# Nanobody mutations at the surface of a winged helix-turn-helix domain

A glutamate on the target's first helix stood out in the modelled binding site, touched by both CDR1 and CDR2 of the starting nanobody (VHH), while CDR3 lay along the target's C-terminal tail. The target was a winged helix-turn-helix domain-containing protein from Oscillospiraceae, possibly a single domain of it. All structures and binding effects described here were computed, and none was measured.

Target sequence: MNERETQKKIILEHLTAGEKLTPADAFRLTGSTRLSARIYDLRRDGYVINTEMITVRNRFGRTATVAQYSMEANSIEQVQ

Starting nanobody: QVQLVESGGGSVQAGGSLRLSCAASGVTYERLPMGWFRQAPGKQREFVAAITWSTGSTYYADSVKGRFTITRDNAKNTMYLQMDSLKPEDTAVYYCNAVFLSSSGRLLEYWGQGTQVTVSS

Predicted complex (target, then binder):
């Protein structure tokens, strides 16, 4: 499994667990700064992933707007 | 066919401990997150805890943080929930939950049959 596919799987699992991911979260999880590219890959595979722009604050009071990604619950098929 | 089997439920006095297990069998798909939900009589089912298989990341409901610990044993396809400092409010049927990734990319969610946990004051 190549590095891109490994990153994709980690991101998919965390979204499946209900975690909402920012680029900082994805870097912590995978070491990659390319979350938007992995989200593009997952959307192409058919997963329904939402983007919400959120405001985050650093310890010095400065704010930034970043993307936060989450997966729709209806992407998970209940078998039993 | 995937089956999830819970065990370890029972009755304890408040302040006591129990350890729940969830064993997965028939697994031919990739493992994704596993976790626990609980349902008390007359209430909606609520999230308790979850763990990821890729990174071991854990998630807890606020009501159980610091008292419950979720762990996994990848070799046995088994997840555990250590429940310490139990309260009567923890009384519920506890359900194992898991998501698997099929070879075709489908996310498939399975539930166990549940195990009763009763905490008496």
């Amino acid at each position: 499994m190549n590095e891109r596919e490994t990153q994709k799987k980690i991101i998919l699992e965390h979204l499946t667990a209900g975690e909402k991911l920012t680029p900082a979260d994805a870097f912590r999880l995978t070491g990659s700064t390319r979350l938007s590219a992995r989200i593009y890959d997952l959307r192409r595979d058919g997963y329904v992933i939402n983007t919400e722009m959120i405001t985050v604050r650093n310890r010095f009071g400065r704010t930034a707007t970043v993307a936060q990604y989450s997966m729709e619950a209806n992407s998970i098929e209940q078998v039993q | 066919q995937v089956q999830l089997v819970e065990s370890g439920g029972g009755s304890v006095q408040a302040g006591g401990s129990l350890r729940l297990s969830c064993a997965a069998s028939g697994v031919t798909y990739e493992r994704l997150p596993m976790g626990w939900f609980r349902q008390a009589p007359g209430k909606q089912r609520e999230f308790v805890a979850a763990i990821t298989w890729s990174t071991g990341s854990t998630y807890y409901a606020d009501s159980v943080k610091g008292r419950f610990t979720i762990t996994r044993d990848n070799a046995k396809n088994t997840m555990y929930l250590q429940m310490d400092s139990l309260k009567p409010e923890d009384t519920a049927v506890y359900y194992c939950n898991a998501v698997f990734l099929s070879s075709s990319g489908r996310l498939l969610e399975y539930w166990g049959q549940g195990t009763q946990v009763t905490v008496s004051s």

Numbering is sequential along each chain and follows no antibody scheme. Each round mutated the reference, the best design up to that point. Mutations always belong to the binder, and target residues are marked as such.

## 1. Leu107, Leu108 and Tyr110

This round combined p.Leu107Phe, p.Leu108Ser and p.Tyr110Asn in CDR3. Leu107 had packed against target Leu12, Tyr47, Met71 and Ile76, Leu108 against target Glu77 and Val79, and Tyr110 against that same valine. Predicted binding worsened sharply, and no reliable complex emerged. Crowding at 107 and lost nonpolar cover over the tail were both plausible causes.

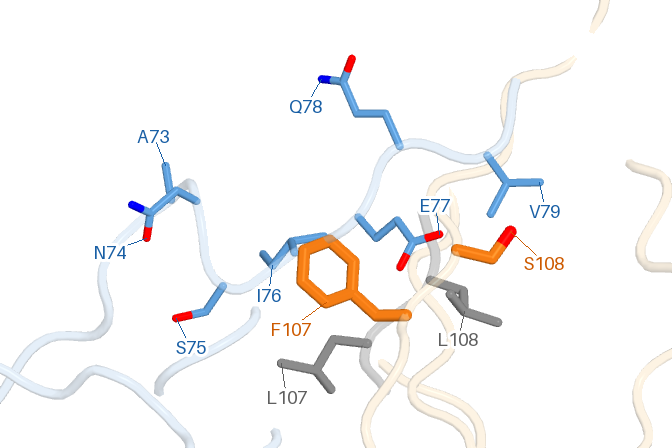
Mutations p.Leu107Phe and p.Leu108Ser, overlaid on the reference pose near target Ile76, Glu77 and Val79, with old side chains gray, new ones orange and target residues blue. These views use one predicted model apiece and draw its polar contacts as dashes; only those that persist from model to model count as bonds in the text.

## 2. Tyr59 and Leu108

Mutation p.Tyr59Ser replaced a CDR2 residue hydrogen-bonded to target His14 and Glu19, and p.Leu108Tyr enlarged the side chain on target Glu77 and Val79. For predicted binding, the pair was strongly detrimental. Tyr108 kept the leucine's partners, but Ser59 made no stable contact, suggesting that losing the CDR2 bonds contributed.

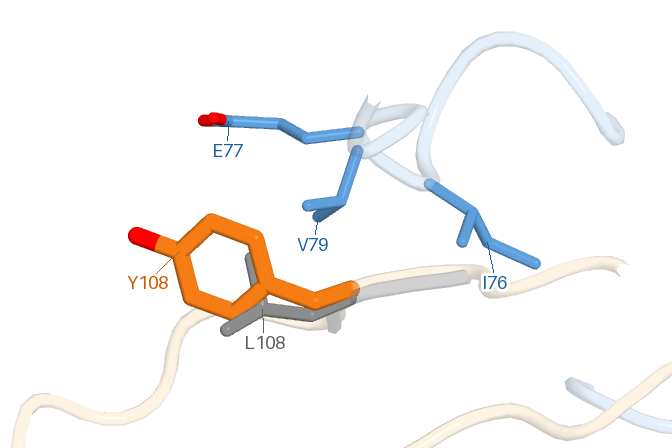
Mutation p.Leu108Tyr beside target Ile76, Glu77 and Val79.

## 3. Ser54 and Glu109

Ser54 in CDR2, hydrogen-bonded to target Glu13, underwent p.Ser54Thr. Glu109 in CDR3, which contacted target Ile76 and Gln78 and paired its backbone with target Glu77 and Val79, underwent p.Glu109Arg. The resulting binder was predicted to grip about as firmly as the reference, which was retained.

Thr54 kept its bonds and added packing on target Ile10, while Arg109 reached the backbone of target Thr16. Losses elsewhere, including Val99's packing and Tyr59's bond to target Glu19, may have offset these gains.

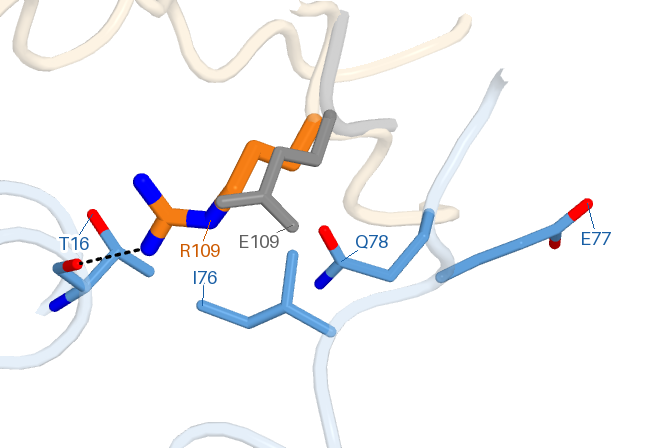
Mutation p.Glu109Arg with target Thr16, Ile76, Glu77 and Gln78.

## 4. Ser57 and Leu108

Mutations p.Ser57Asn and p.Leu108Asn altered a CDR2 serine grazing target His14 and Leu29 and the leucine on the target's tail. Modelled binding worsened greatly, leaving no dependable pose. A polar amide was probably a poor cover for target Val79, although Asn57 may also have mattered.

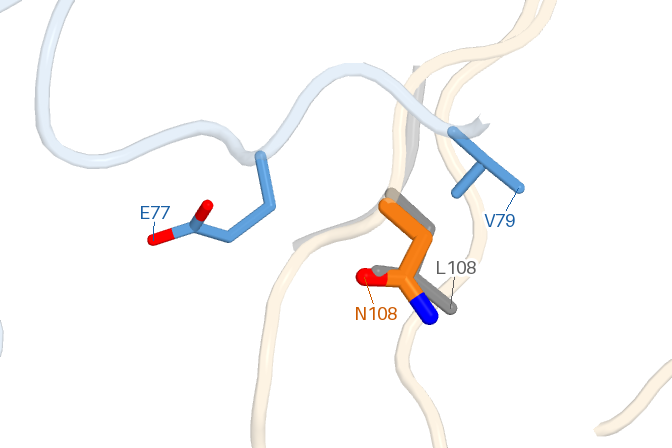
Mutation p.Leu108Asn beside target Glu77 and Val79.

## 5. Leu32 and Glu109

Mutation p.Leu32Gln changed a CDR1 residue resting on target Glu13, and p.Glu109Asn shortened the residue beside target Ile76 and Gln78. The combination was detrimental to predicted binding. Both new residues preserved the old contacts, so the interface offered no clear explanation.

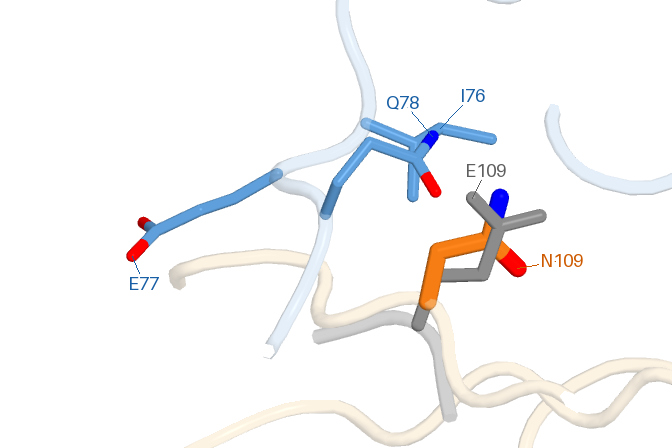
Mutation p.Glu109Asn with target Ile76, Glu77 and Gln78.

## 6. Leu32 and Leu107

Here p.Leu32Lys placed a positive charge where leucine had touched target Glu13, and p.Leu107Phe put a ring into the target's Leu12, Tyr47, Met71 and Ile76 cluster. The variant's predicted grip was far weaker than the reference's, with no credible pose. Phe107 recurred from round 1, hinting at a poor fit, but lysine could also have been repelled by target Lys9.

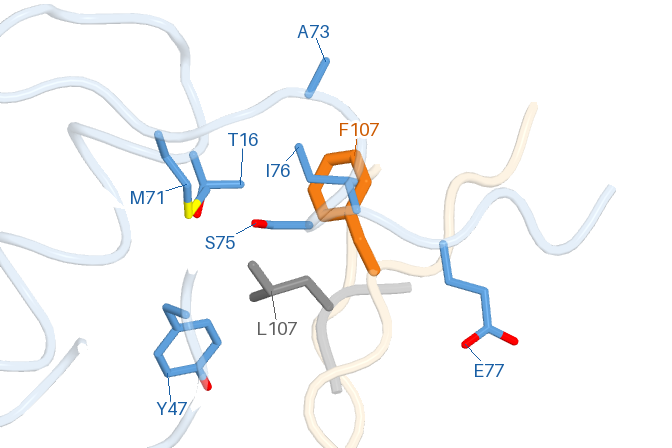
Mutation p.Leu107Phe, overlaid on the reference pose near target Tyr47, Met71 and Ile76.

## 7. Ser57 and Arg106

Mutation p.Ser57Arg lengthened the residue skimming target His14 and Leu29, while p.Arg106Trp replaced the CDR3 salt-bridge partner of target Glu77. Computed binding worsened substantially.

Arg57 formed a salt bridge with target Glu19 and packed on target His14. Trp106 merely rested on target Glu77, which Leu108 no longer touched. The new ion pair apparently did not compensate for the looser hold on the tail.

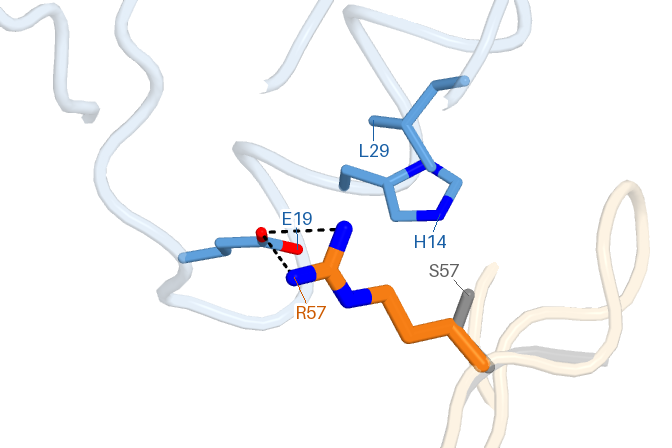
Mutation p.Ser57Arg with target His14, Glu19 and Leu29.

## 8. Leu107 and Glu109

Mutations p.Leu107Arg and p.Glu109Asp changed the residues whose backbones had hydrogen-bonded to target Glu77 and, for Glu109, target Val79. Their predicted effect on binding was detrimental. Arg107 bonded to target Thr16 and still touched target Tyr47 and Met71, but Asp109 lost steady contact. The backbone pairing with the tail disappeared, a likely cause of the decline.

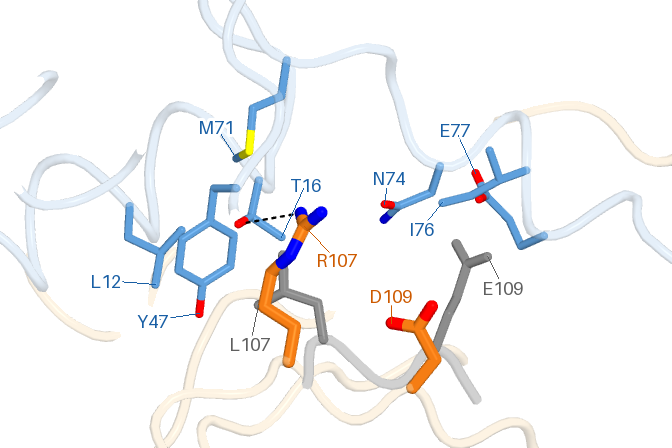
Mutations p.Leu107Arg and p.Glu109Asp near target Thr16, Tyr47, Met71 and Glu77.

## 9. Pro33 and Ser57

Mutation p.Pro33Asn replaced a CDR1 proline packed on target Glu13, Thr16 and Ala17, and p.Ser57Thr added a methyl group at the fringe of target His14 and Leu29. This binder was predicted to grip more firmly and became the reference.

Asn33 hydrogen-bonded to target Thr16 and the backbone of target Glu13, which proline's side chain cannot do. Thr57 bonded to target His14 and packed on it and on target Leu29. Either residue could have supplied the gain, which came despite Tyr59 losing its bond to target Glu19.

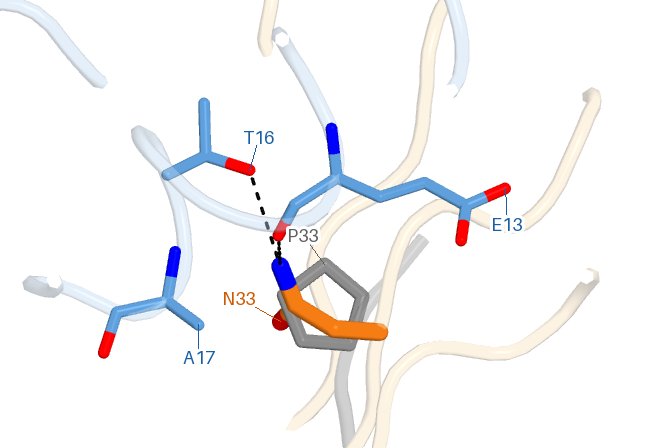
Mutation p.Pro33Asn against target Glu13, Thr16 and Ala17.

## 10. Glu30, Leu32 and Leu107

This round joined p.Glu30Lys, p.Leu32His and p.Leu107Ser. Glu30 in CDR1 had formed a salt bridge with target Lys9, Leu32 now touched target Lys9 and Glu13, and Leu107 lay against target Thr16, Tyr47, Met71 and Ile76. Predicted binding deteriorated severely, and the pose was unresolved. Like charges facing each other and an underfilled nonpolar patch were likely liabilities.

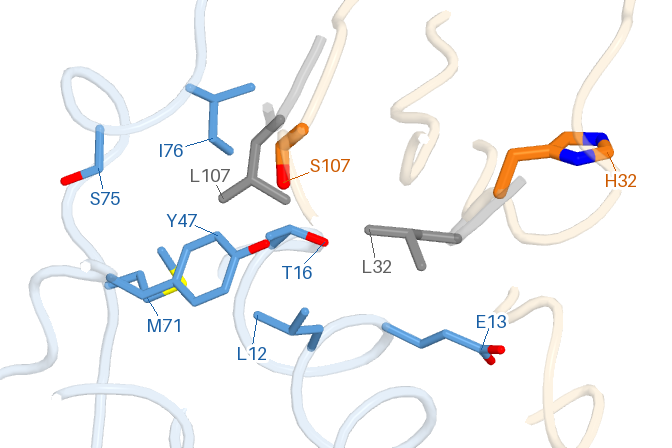
Mutations p.Leu107Ser and p.Leu32His, overlaid on the reference pose near target Glu13, Tyr47 and Met71.

## 11. Leu32 and Thr52

Mutation p.Leu32Ile moved a branch point beside target Lys9 and Glu13, and p.Thr52Ser removed a methyl group from a CDR2 residue packed on target Glu13 and His14. In binding terms, the pair was computed to be highly detrimental, giving no trustworthy pose. That such conservative changes cost so much suggested a shape-sensitive fit along the helix.

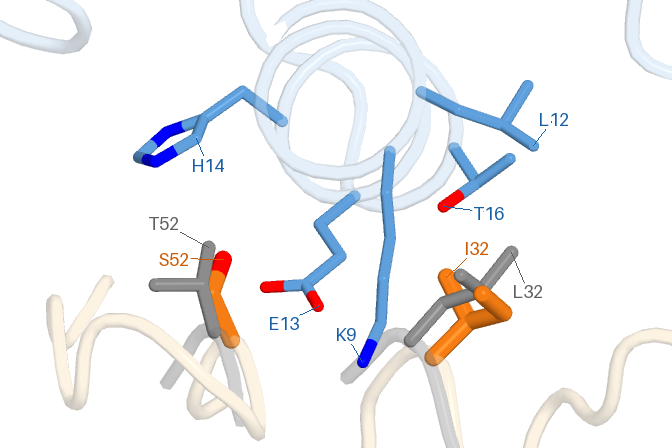
Mutations p.Leu32Ile and p.Thr52Ser beside target Lys9, Glu13 and His14.

## 12. Tyr59, Leu107 and Leu108

Mutation p.Tyr59Thr shortened the residue on target His14 and Glu19, while p.Leu107Lys and p.Leu108Val replaced the leucines on the target's nonpolar patch and tail. The binder was expected to hold much less firmly than the reference and could not be placed reliably. Burying a lysine near target Met71 and Ile76 was one probable penalty.

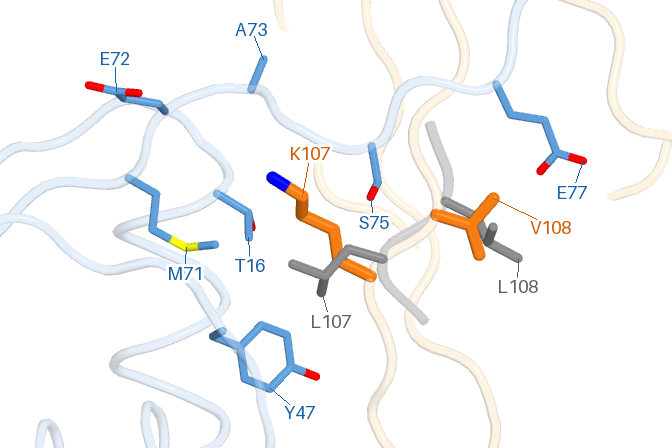
Mutations p.Leu107Lys and p.Leu108Val near target Tyr47, Met71 and Glu77.

## 13. Leu101 and Tyr110

Mutations p.Leu101Arg and p.Tyr110Trp enlarged CDR3 residues that had, respectively, brushed target Tyr47 and packed on target Val79. Predicted binding fell steeply, with no convincing complex. The modest original contacts did not explain this, though the added bulk may have disturbed the loop.

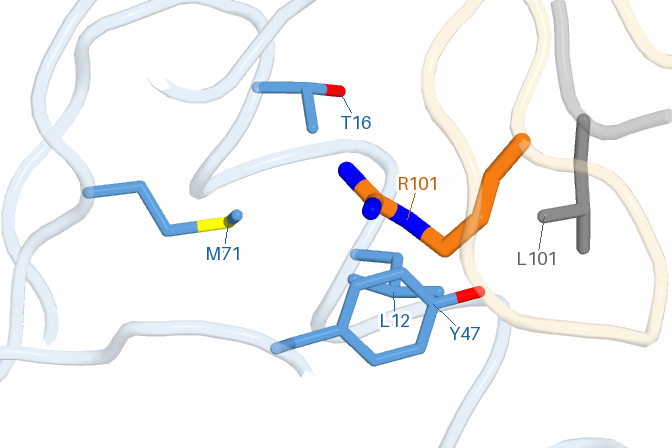
Mutation p.Leu101Arg, overlaid on the reference pose near target Leu12 and Tyr47.

## 14. Glu30 and Leu108

Mutation p.Glu30Lys reversed the charge facing target Lys9, and p.Leu108Pro replaced the leucine on target Glu77 and Val79. Together they were very detrimental to modelled binding, and no pose was dependable. Besides the likely charge repulsion, proline may have distorted the backbone that paired with the tail.

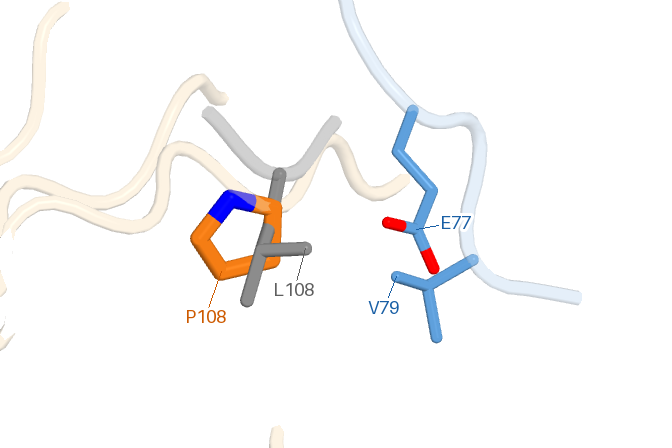
Mutation p.Leu108Pro, overlaid on the reference pose beside target Glu77 and Val79.

## 15. Arg106 and Leu107

Mutation p.Arg106Tyr removed the charge paired with target Glu77, and p.Leu107Met put a flexible chain against target Tyr47, Met71 and Ile76. The computed grip was far weaker than the reference's. Met107 kept the leucine's contacts and added target Ser75, whereas Tyr106 found no stable partner. As in round 7, the lost salt bridge was a likely contributor.

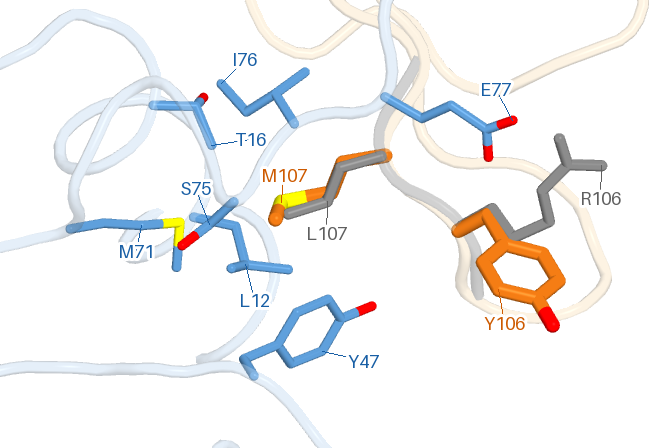
Mutations p.Leu107Met and p.Arg106Tyr near target Tyr47, Met71, Ile76 and Glu77.

## 16. Ser54 and Thr55

Mutations p.Ser54Thr and p.Thr55Leu changed adjacent CDR2 residues, the first bonded to target Glu13 and the second packed on target Ile10. Predicted binding improved, and the variant became the reference.

Thr54 retained its bonds and touched target Ile10, Leu55 spanned target Ile10 and Leu29, and binder Arg31 gained a backbone bond to target Lys9. Fuller cover of this nonpolar surface probably helped, although neither mutation was tested alone.

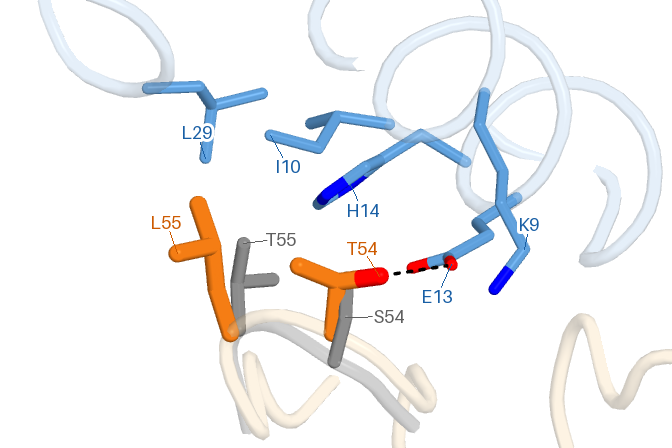
Mutations p.Ser54Thr and p.Thr55Leu with target Ile10, Glu13 and Leu29.

## 17. Thr52, Leu101 and Glu109

This round combined p.Thr52Val, p.Leu101Ile and p.Glu109Asp. Thr52 had packed on target Glu13 and His14, Leu101 had grazed target Leu12 and Tyr47, and Glu109 had paired with the tail's backbone. The set was markedly detrimental to predicted binding.

The new residues kept those contacts, but binder Arg31 and Trp53 lost their backbone bonds to the helix, and Thr57 its packing on target His14. The hydroxyl of Thr52 may have helped organize that region.

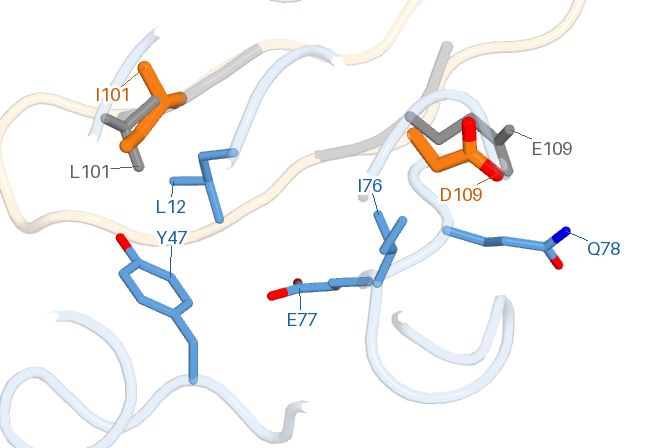
Mutations p.Glu109Asp and p.Leu101Ile near target Leu12, Tyr47, Ile76 and Glu77.

## 18. Tyr59, Phe100 and Glu109

Mutations p.Tyr59Thr, p.Phe100Leu and p.Glu109Arg were made together. Tyr59 had contacted target His14 and Glu19, Phe100 in CDR3 had no steady partner, and Glu109 held the tail through its backbone. The resulting binder was predicted to grip more firmly and became the reference.

Thr59 hydrogen-bonded to target Glu19, while Leu100 still made no stable contact. Arg109 preserved the backbone pairing, packed on target Ile76 and Gln78, and reached the backbone of target Thr16. Binder framework residue Trp111 gained a bond to target Gln78. Arginine's reach from tail to helix plausibly helped, but it had brought no net gain in round 3, so the credit could not be assigned.

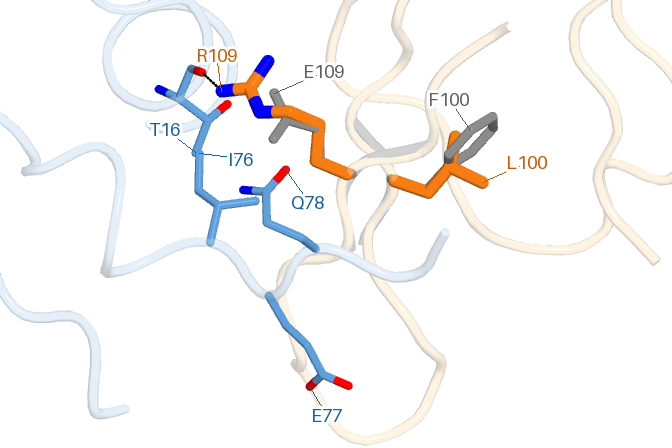
Mutations p.Glu109Arg and p.Phe100Leu near target Thr16, Ile76 and Gln78.

## 19. Leu32, Val99 and Arg106

This round joined p.Leu32Thr, p.Val99Tyr and p.Arg106Asn. Leu32 had packed on target Lys9, Leu12 and Glu13, Val99 in CDR3 had lightly touched target Thr16 and Ile76, and Arg106 had paired with target Glu77. Predicted binding worsened drastically, without a reliable pose. Reduced packing, crowding by tyrosine and the missing charge could each have contributed.

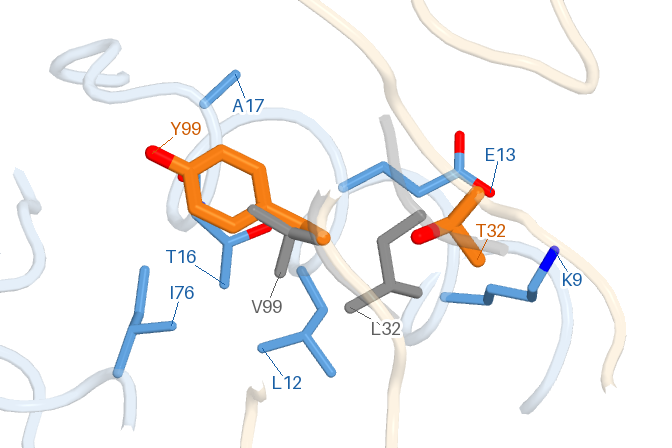
Mutations p.Val99Tyr and p.Leu32Thr, overlaid on the reference pose near target Lys9, Glu13, Thr16 and Ile76.

## The best design and the target's preferences

The round 18 design was best overall, with a confidently modelled interface and far better predicted binding than the start. It carried p.Pro33Asn, p.Ser54Thr, p.Thr55Leu, p.Ser57Thr, p.Tyr59Thr, p.Phe100Leu and p.Glu109Arg.

Final nanobody: QVQLVESGGGSVQAGGSLRLSCAASGVTYERLNMGWFRQAPGKQREFVAAITWTLGTTTYADSVKGRFTITRDNAKNTMYLQMDSLKPEDTAVYYCNAVLLSSSGRLLRYWGQGTQVTVSS

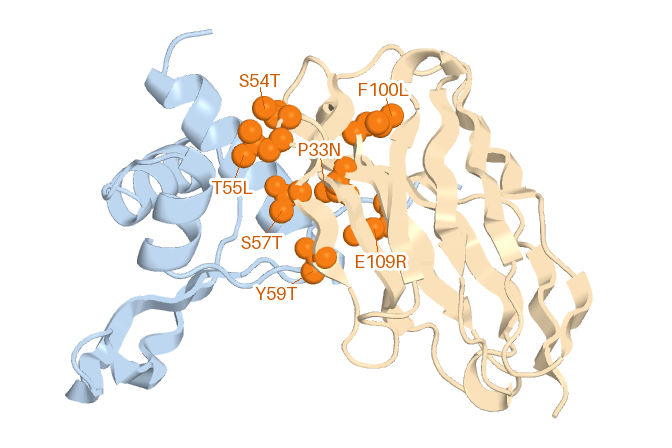
The final complex, with the target pale blue, the binder pale orange and side chains that differ from the start as orange spheres.

Because mutations always came in groups, the preferences at single positions remained inferences. Around the target's first helix, the predictions favored compact hydrogen-bonding residues: binder Asn33 and Thr54 at target Glu13 and Thr16, Thr52 and Thr57 beside target His14, and Thr59 at target Glu19. They also favored binder Leu32 against the helix, Leu55 over target Ile10 and Leu29, and an acidic residue at 30 facing target Lys9.

In CDR3, the predictions favored Leu107 in the patch formed by target Leu12, Tyr47, Met71 and Ile76, Leu108 and Tyr110 on target Val79, and Arg106 opposite target Glu77. Binder positions 107 and 109 paired with the tail's backbone, and a long side chain at 109 fared better than aspartate or asparagine. The changes to avoid, by these predictions, were reversing the charge at 30, removing it at 106, and replacing Leu32, Thr52, Leu107 or Leu108, since every variant that did so lost ground, even with closely similar residues.